User: What surface of translation initiation factor IF-1 does this nanobody cover?

Target: MAKDDVIEVDGKVVDTMPNAMFTVELENGHQVLATISGKIRKNYIRILPGDKVQVELSPYDLTRGRITYRFK

Starting nanobody: QVQLVESGGGLVQAGGSLRLSCTASGYISSVYLFAWYRQAPGKERELVAAIFRNGATTYADSVKGRFTISRDNTKNTVSLQMDSLKPEDTAVYYCNALVLRPGSRRLRNFWGQGTQVTVSS

The two are predicted to dock like this:
């Protein structure tokens, strides 16, 4: 997967799901299904409903992404 | 650098129709997503409809079947056709866009100034 295809957006976690999956709501109300990045996992960052996060979106499936950062 | 300009609001009788339009201009590589939000007095702003650059759409349950969102990627224009209008649709309608600017991979939100829609009974 080329780095040039990565699109980043901010959102809010609205639900947690099995296997470290999360529903993230973008500012416009669109919801994406996201995993967590290895960086989030390695740093033991806990992702909870209500958290503001940065998500990398899939260019091939606009409903999917990966959480890469948690804002305080 | 990026501007959203709305038009098409106004006063209409219940059961009537309006068409909102919004054009994004300025320093734009692409518009990833257009959306319409609305806010009635004393209420929180809510998503009405959104459309991705690939044409996929979402709608709030309260407007499904009555409102149709569309976009023209050559003009960077989004439209909202609002049919069967009800008094509860009365609100300021805001255009929203998630924009990629040249040289950036980070989406940025831009908002229009809002256009009033008033539906009388």

Advisor: It covers a hydrophobic patch formed by the target's I7, V9, L57 and L62, along with the acidic E8 and D10 and a loop carrying E27 and N28. The binder's CDR3 pairs its backbone with the strand at E8, while CDR1 and CDR2 meet L62. Numbering runs sequentially along each chain, without an antibody scheme.

All structures here are models, and every binding outcome is predicted from them rather than measured. Each step mutates the binder and is compared with the baseline, the best design so far.

User: What does F52→I + R106→A + L107→F do?

Advisor: It is predicted to diminish binding. In the baseline, the binder's F52 rests on the target's L62, R106 forms salt bridges with E8 and D10, and L107 lies against I7 and V9. The variant cannot be placed reliably. Losing the charge or crowding the strand might be responsible, but the effects are not separable.

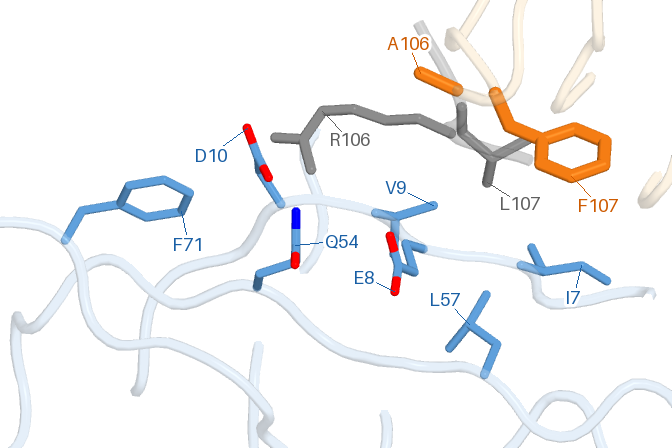
L107→F and R106→A beside the target's I7, E8, V9 and D10, with old side chains gray, new ones orange and target residues blue. These views use one predicted model apiece and draw its polar contacts as dashes; the description keeps to bonds found in a majority of the models.

User: And N109→R?

Advisor: The prediction is deleterious. The binder's N109 hydrogen-bonds to the target's E27. Arginine could in principle pair with that acid, yet no dependable pose emerges, so it may be too long for the site.

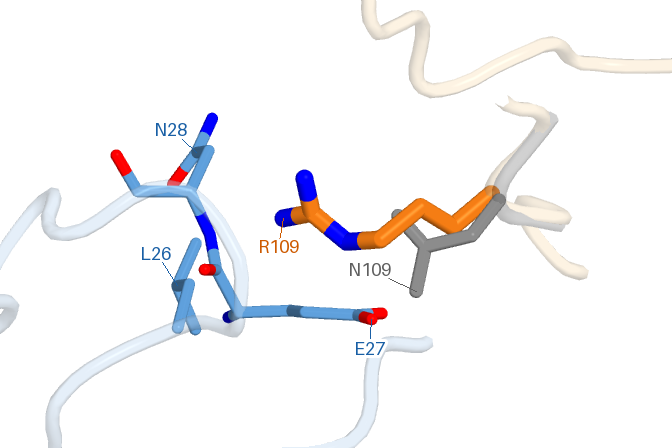
N109→R overlaid on the baseline pose, near the target's L26, E27 and N28.

User: What about L33→M + N96→F + L98→R?

Advisor: Together they are predicted to diminish binding. All three original residues only graze the target's N28. The longer or bulkier replacements may crowd that loop, though the variant's position is too uncertain to tell.

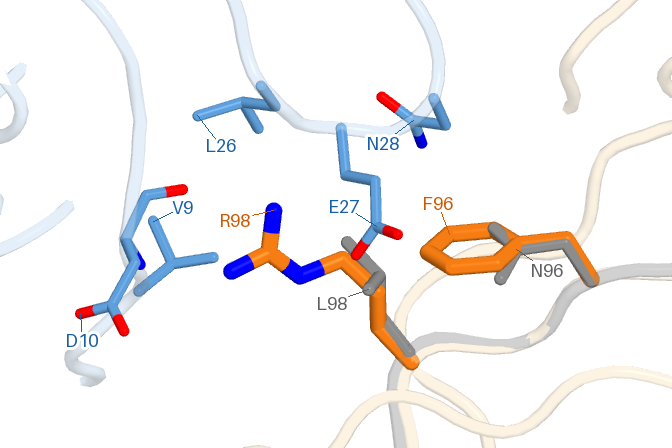
L98→R and N96→F overlaid on the baseline pose, near the target's L26, E27 and N28.

User: How does R53→H + L100→Q + R106→Y fare?

Advisor: It is predicted to be deleterious. The binder's R53 brushes the target's I7, L100 sits against it, and R106 pairs with E8 and D10. No clear pose results. Putting a polar group beside I7 and removing the salt bridges are both plausible costs.

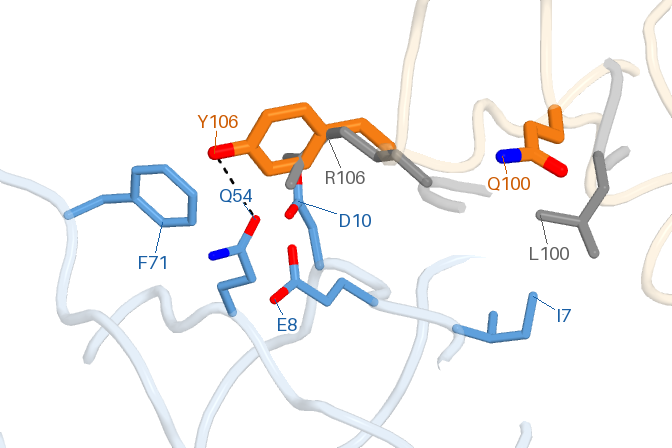
R106→Y and L100→Q near the target's I7, E8 and D10.

User: What does L33→R do alone?

Advisor: Binding is predicted to diminish. The binder's L33, in CDR1, makes only slight contact with the target's N28, yet arginine leaves the complex poorly defined. That contact says little about why, but the site may suit leucine's shape and lack of charge.

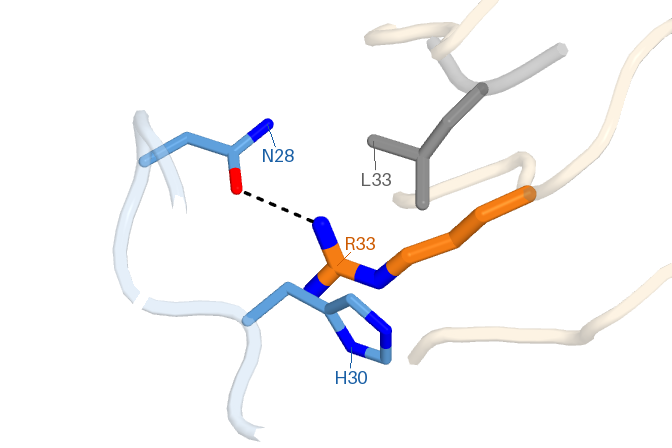
L33→R near the target's N28 and H30.

User: And A35→S?

Advisor: This is predicted to boost binding, so it enters the baseline. The binder's A35 has no consistent target contact, whereas serine lightly touches N28 and H30. A small hydroxyl may suit these polar neighbors, although such faint contacts do not fully explain the gain.

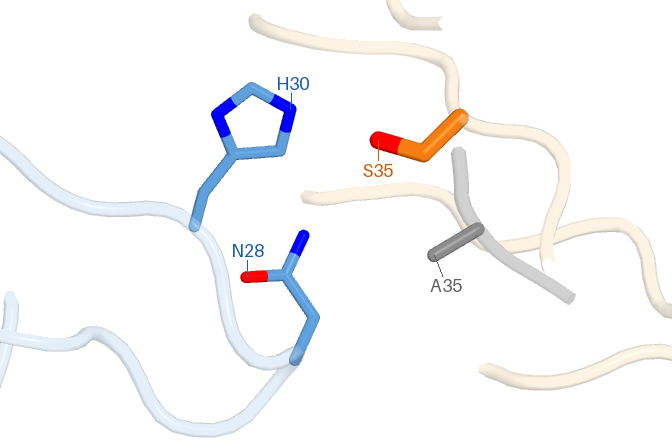
A35→S near the target's N28 and H30.

User: What happens with Y32→G + F52→M + N109→D?

Advisor: The set is predicted to be strongly deleterious. The binder's Y32 covers the target's I7, L57 and L62, F52 meets L62 and T63, and N109 lies against E27. The variant has no trustworthy pose. Glycine may leave the hydrophobic patch bare, and aspartate may repel E27, but neither is tested alone.

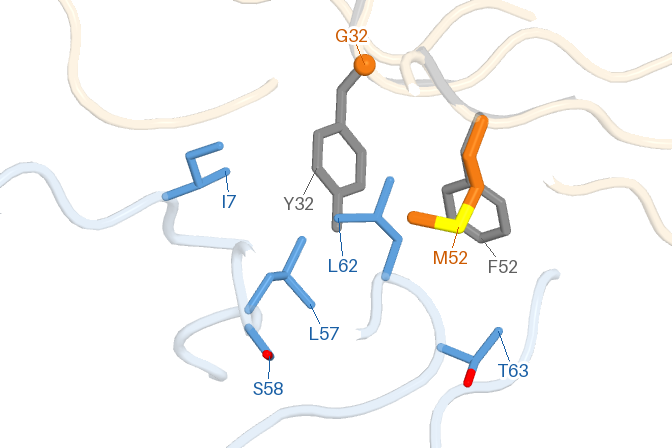
F52→M and Y32→G overlaid on the baseline pose, near the target's I7, L57, L62 and T63.

User: How about R105→K + N109→T?

Advisor: These are predicted to diminish binding. The binder's K105 retains the backbone hydrogen bond to the target's E8, and T109 still meets E27. Elsewhere, however, N96 loses its packing against N28 and L100 against I7, suggesting that CDR3 sits less snugly.

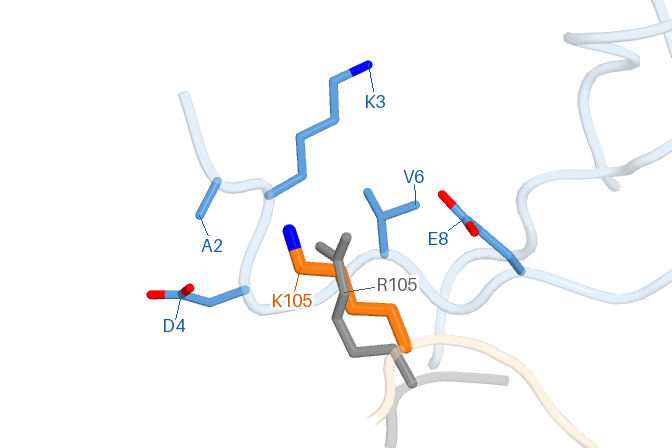
R105→K near the target's K3, D4, V6 and E8.

User: And R53→K + L98→I + R105→I?

Advisor: That is predicted to diminish binding sharply. In the baseline, the binder's R53 skims the target's I7, L98 presses on N28, and R105 bonds to E8 through its backbone. The variant's placement is unresolved. Isoleucine branches close to the backbone and might fit either CDR3 site poorly.

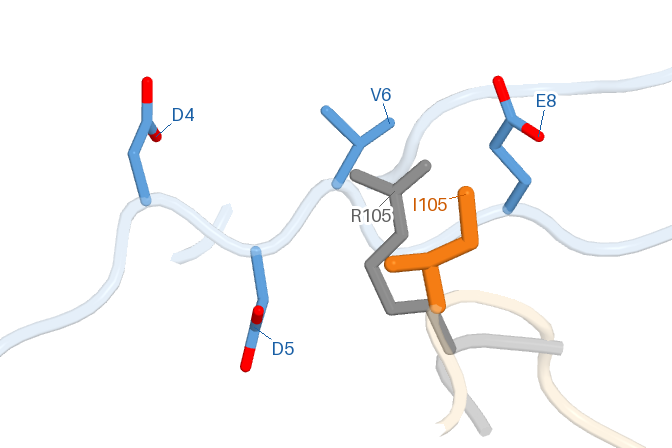
R105→I near the target's D4, D5, V6 and E8.

User: What does L33→S + A50→Q do?

Advisor: A strongly deleterious effect is predicted. The binder's L33 now rests against the target's H30, with A50 just reaching it. Serine removes hydrophobic bulk while glutamine may need more room than is available, though the model settles on no pose that could confirm this.

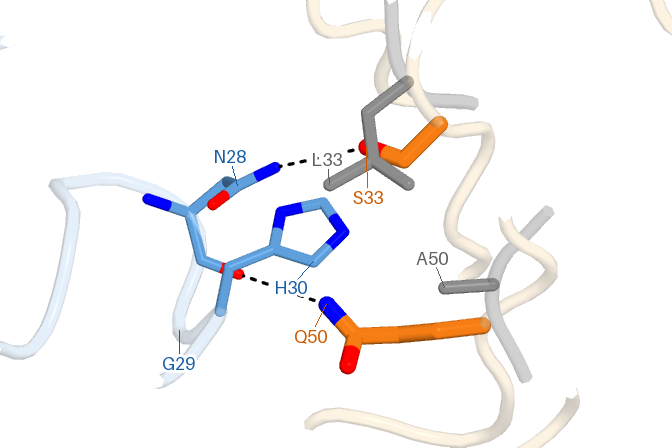
L33→S and A50→Q near the target's N28, G29 and H30.

User: What about S35→T + R53→Y + L107→S?

Advisor: Predicted binding diminishes greatly. The binder's S35 lightly meets the target's N28 and H30, R53 grazes I7, and L107 covers I7 and V9. No reliable arrangement emerges. Serine at 107 would give up that hydrophobic cover, but the other mutations may contribute.

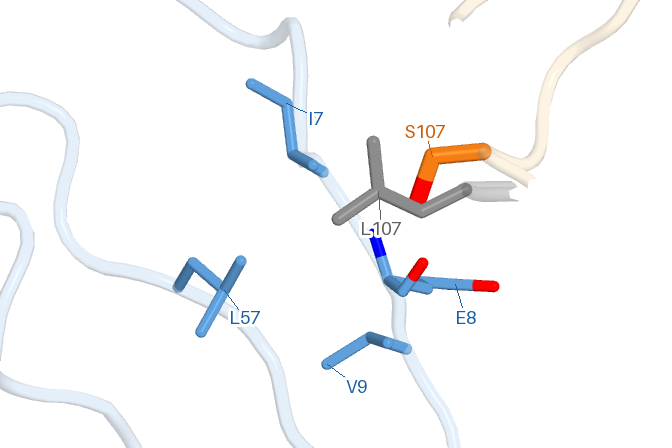
L107→S overlaid on the baseline pose, near the target's I7, E8, V9 and L57.

User: And N54→V + T58→K?

Advisor: The pair is predicted to be neutral, so the baseline stays. The binder's V54 only brushes the target's L62, where asparagine sits closely, and position 58 trades a faint contact with H30 for one with T63. Framework residue Y37 also loses its packing on N28. These shifts seem to matter little overall.

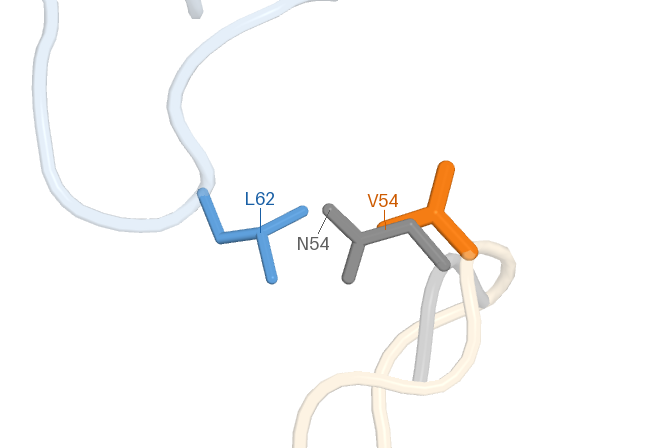
N54→V near the target's L62.

User: What does S30→I do?

Advisor: It is predicted to be deleterious. Neither serine nor isoleucine at this CDR1 position touches the target consistently, so contacts do not explain the result. In this baseline, the hydrophobic side chain may simply have no partner.

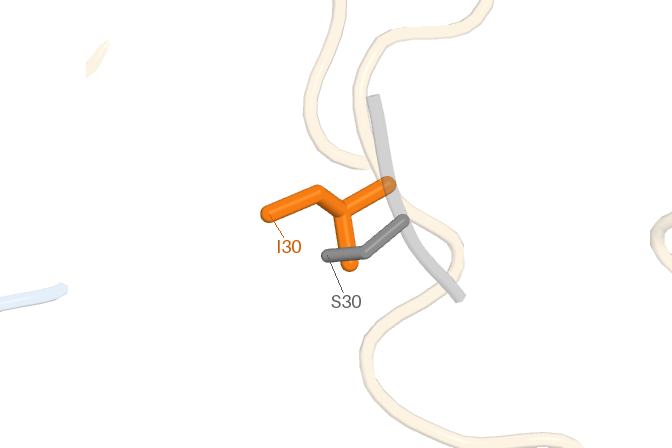
S30→I, with no target residue close enough to be drawn.

User: And L98→T?

Advisor: This single mutation is predicted to diminish binding severely. The binder's L98 lies against the target's N28, and with threonine the pose becomes uncertain. Since the sets containing arginine or isoleucine here also fare poorly, leucine's particular reach and shape probably matter.

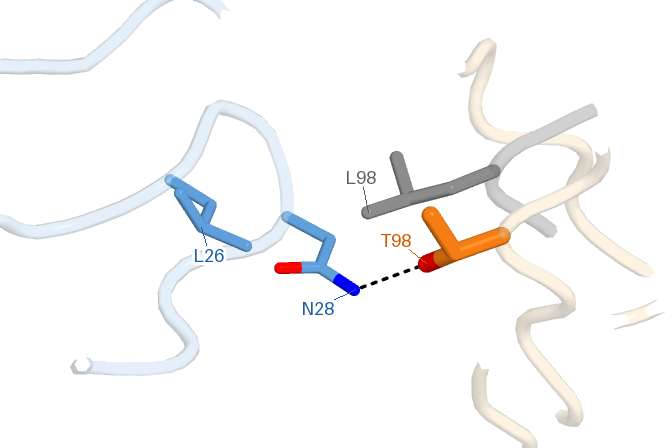
L98→T near the target's L26 and N28.

User: How does Y32→P + F52→M + L100→V fare?

Advisor: It is predicted to be beneficial, and all three join the baseline. The binder's P32 keeps the target's I7 and L62 while exchanging L57 for P59. M52 adds D61 to its contacts with L62 and T63, and V100 stays on I7. R53 and N54 now reach Y60, although Y37 loses its packing on N28.

Smaller or more flexible nonpolar side chains may let the binder settle against the target's P59–T63 loop. No single mutation can take the credit, and F52→M also appears in a losing set.

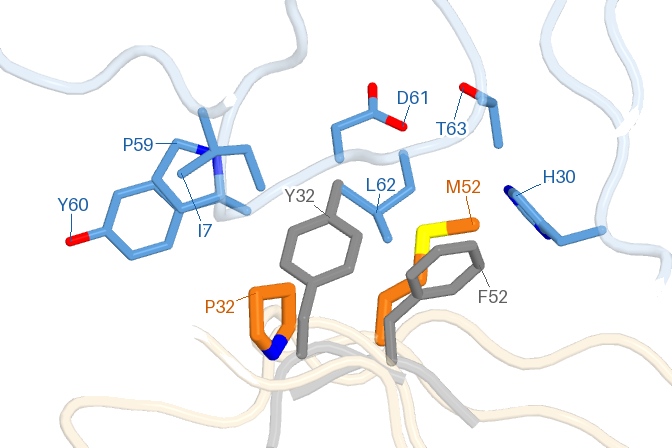
Y32→P and F52→M near the target's I7, P59, Y60, D61, L62 and T63.

User: What about L98→K + R105→W?

Advisor: The prediction is strongly deleterious. The binder's L98 contacts the target's N28, while R105 hydrogen-bonds to the backbones of K3 and E8. The variant cannot be positioned with confidence. Replacing L98 again is a likely cost, and tryptophan may not reproduce arginine's bond to K3.

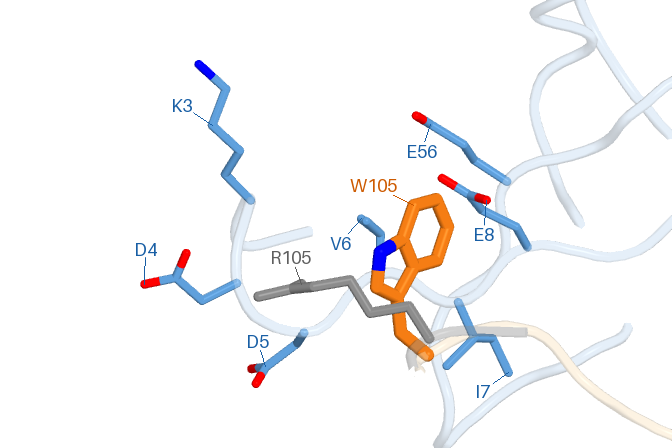
R105→W overlaid on the baseline pose, near the target's K3, D4, V6 and E8.

User: And R105→K + L107→S?

Advisor: Binding is predicted to diminish markedly. Both original residues pair with the backbone of the target's E8, with R105 also reaching K3 and L107 covering I7 and V9. The pose is lost to uncertainty. Lysine at 105 permits a defined pose in an earlier baseline, which points tentatively to the missing leucine.

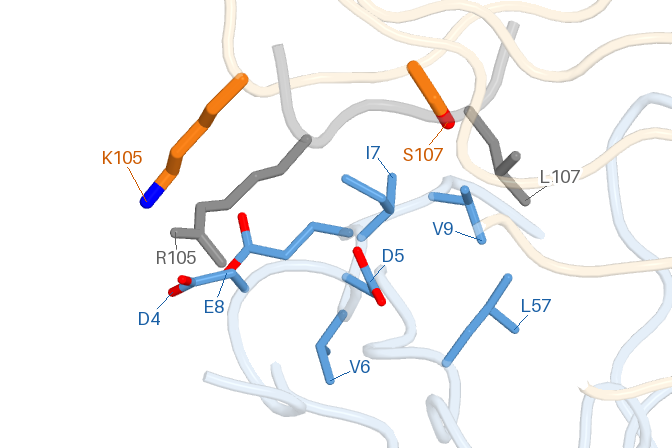
R105→K and L107→S near the target's V6, I7, E8 and V9.

User: What does S30→I + R53→L do?

Advisor: The pair is predicted to boost binding and becomes the baseline. Where serine has no steady partner, the binder's I30 meets the target's M1 and P59. L53 keeps arginine's contact with Y60, offering that ring a wholly nonpolar neighbor. S30→I alone is predicted to be deleterious in an earlier baseline, so its value may depend on the intervening mutations or on L53.

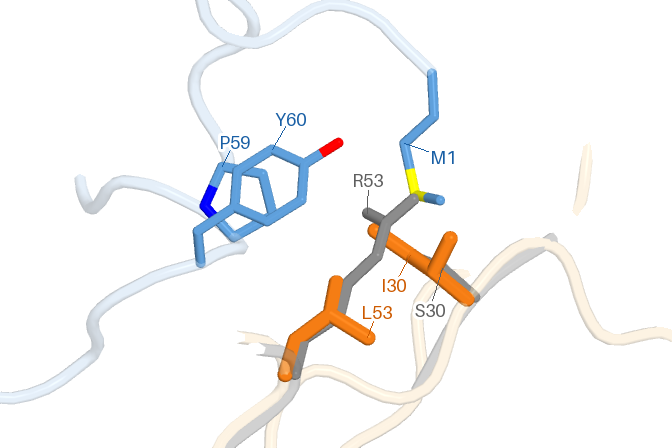
R53→L and S30→I near the target's M1, P59 and Y60.

User: Which design is best overall?

Advisor: The best carries S30→I + Y32→P + A35→S + F52→M + R53→L + L100→V. It is predicted to bind far better than the starting nanobody, with a confidently modeled interface.

Final nanobody: QVQLVESGGGLVQAGGSLRLSCTASGYISIVPLFSWYRQAPGKERELVAAIMLNGATTYADSVKGRFTISRDNTKNTVSLQMDSLKPEDTAVYYCNALVVRPGSRRLRNFWGQGTQVTVSS

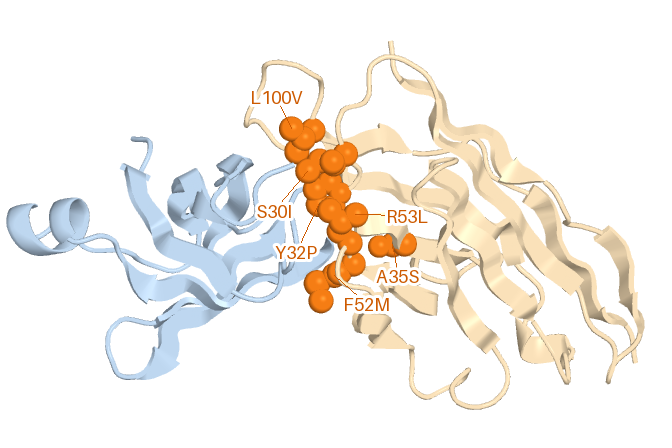
The final complex, with the target pale blue, the binder pale orange and side chains that differ from the start as orange spheres.

User: What does this target want from a binder?

Advisor: Along the target's I7–D10 strand, the predictions favor backbone pairing with E8 through the binder's R105 and L107. Aliphatic side chains at 100 and 107 cover I7 and V9, and a positive charge at 106 meets D10.

At the target's P59–T63 loop, they favor the nonpolar combination of I30, P32, M52 and L53, with N54 hydrogen-bonding to the backbone of Y60.

Around the target's E27, N28 and H30, they favor leucines at 33 and 98, a small serine at 35 and asparagine at 109. The binder's Y37 and N96 supply hydrogen bonds to N28, and W111 rests against it.

The clearest things to avoid are arginine at 33 or 109 and threonine at 98, each predicted to be deleterious alone. Replacing R105, R106 or L107 also looks unfavorable, though that evidence comes only from combined mutations. Added hydrophobic bulk, as at position 30, appears useful only when the pose gives it a partner.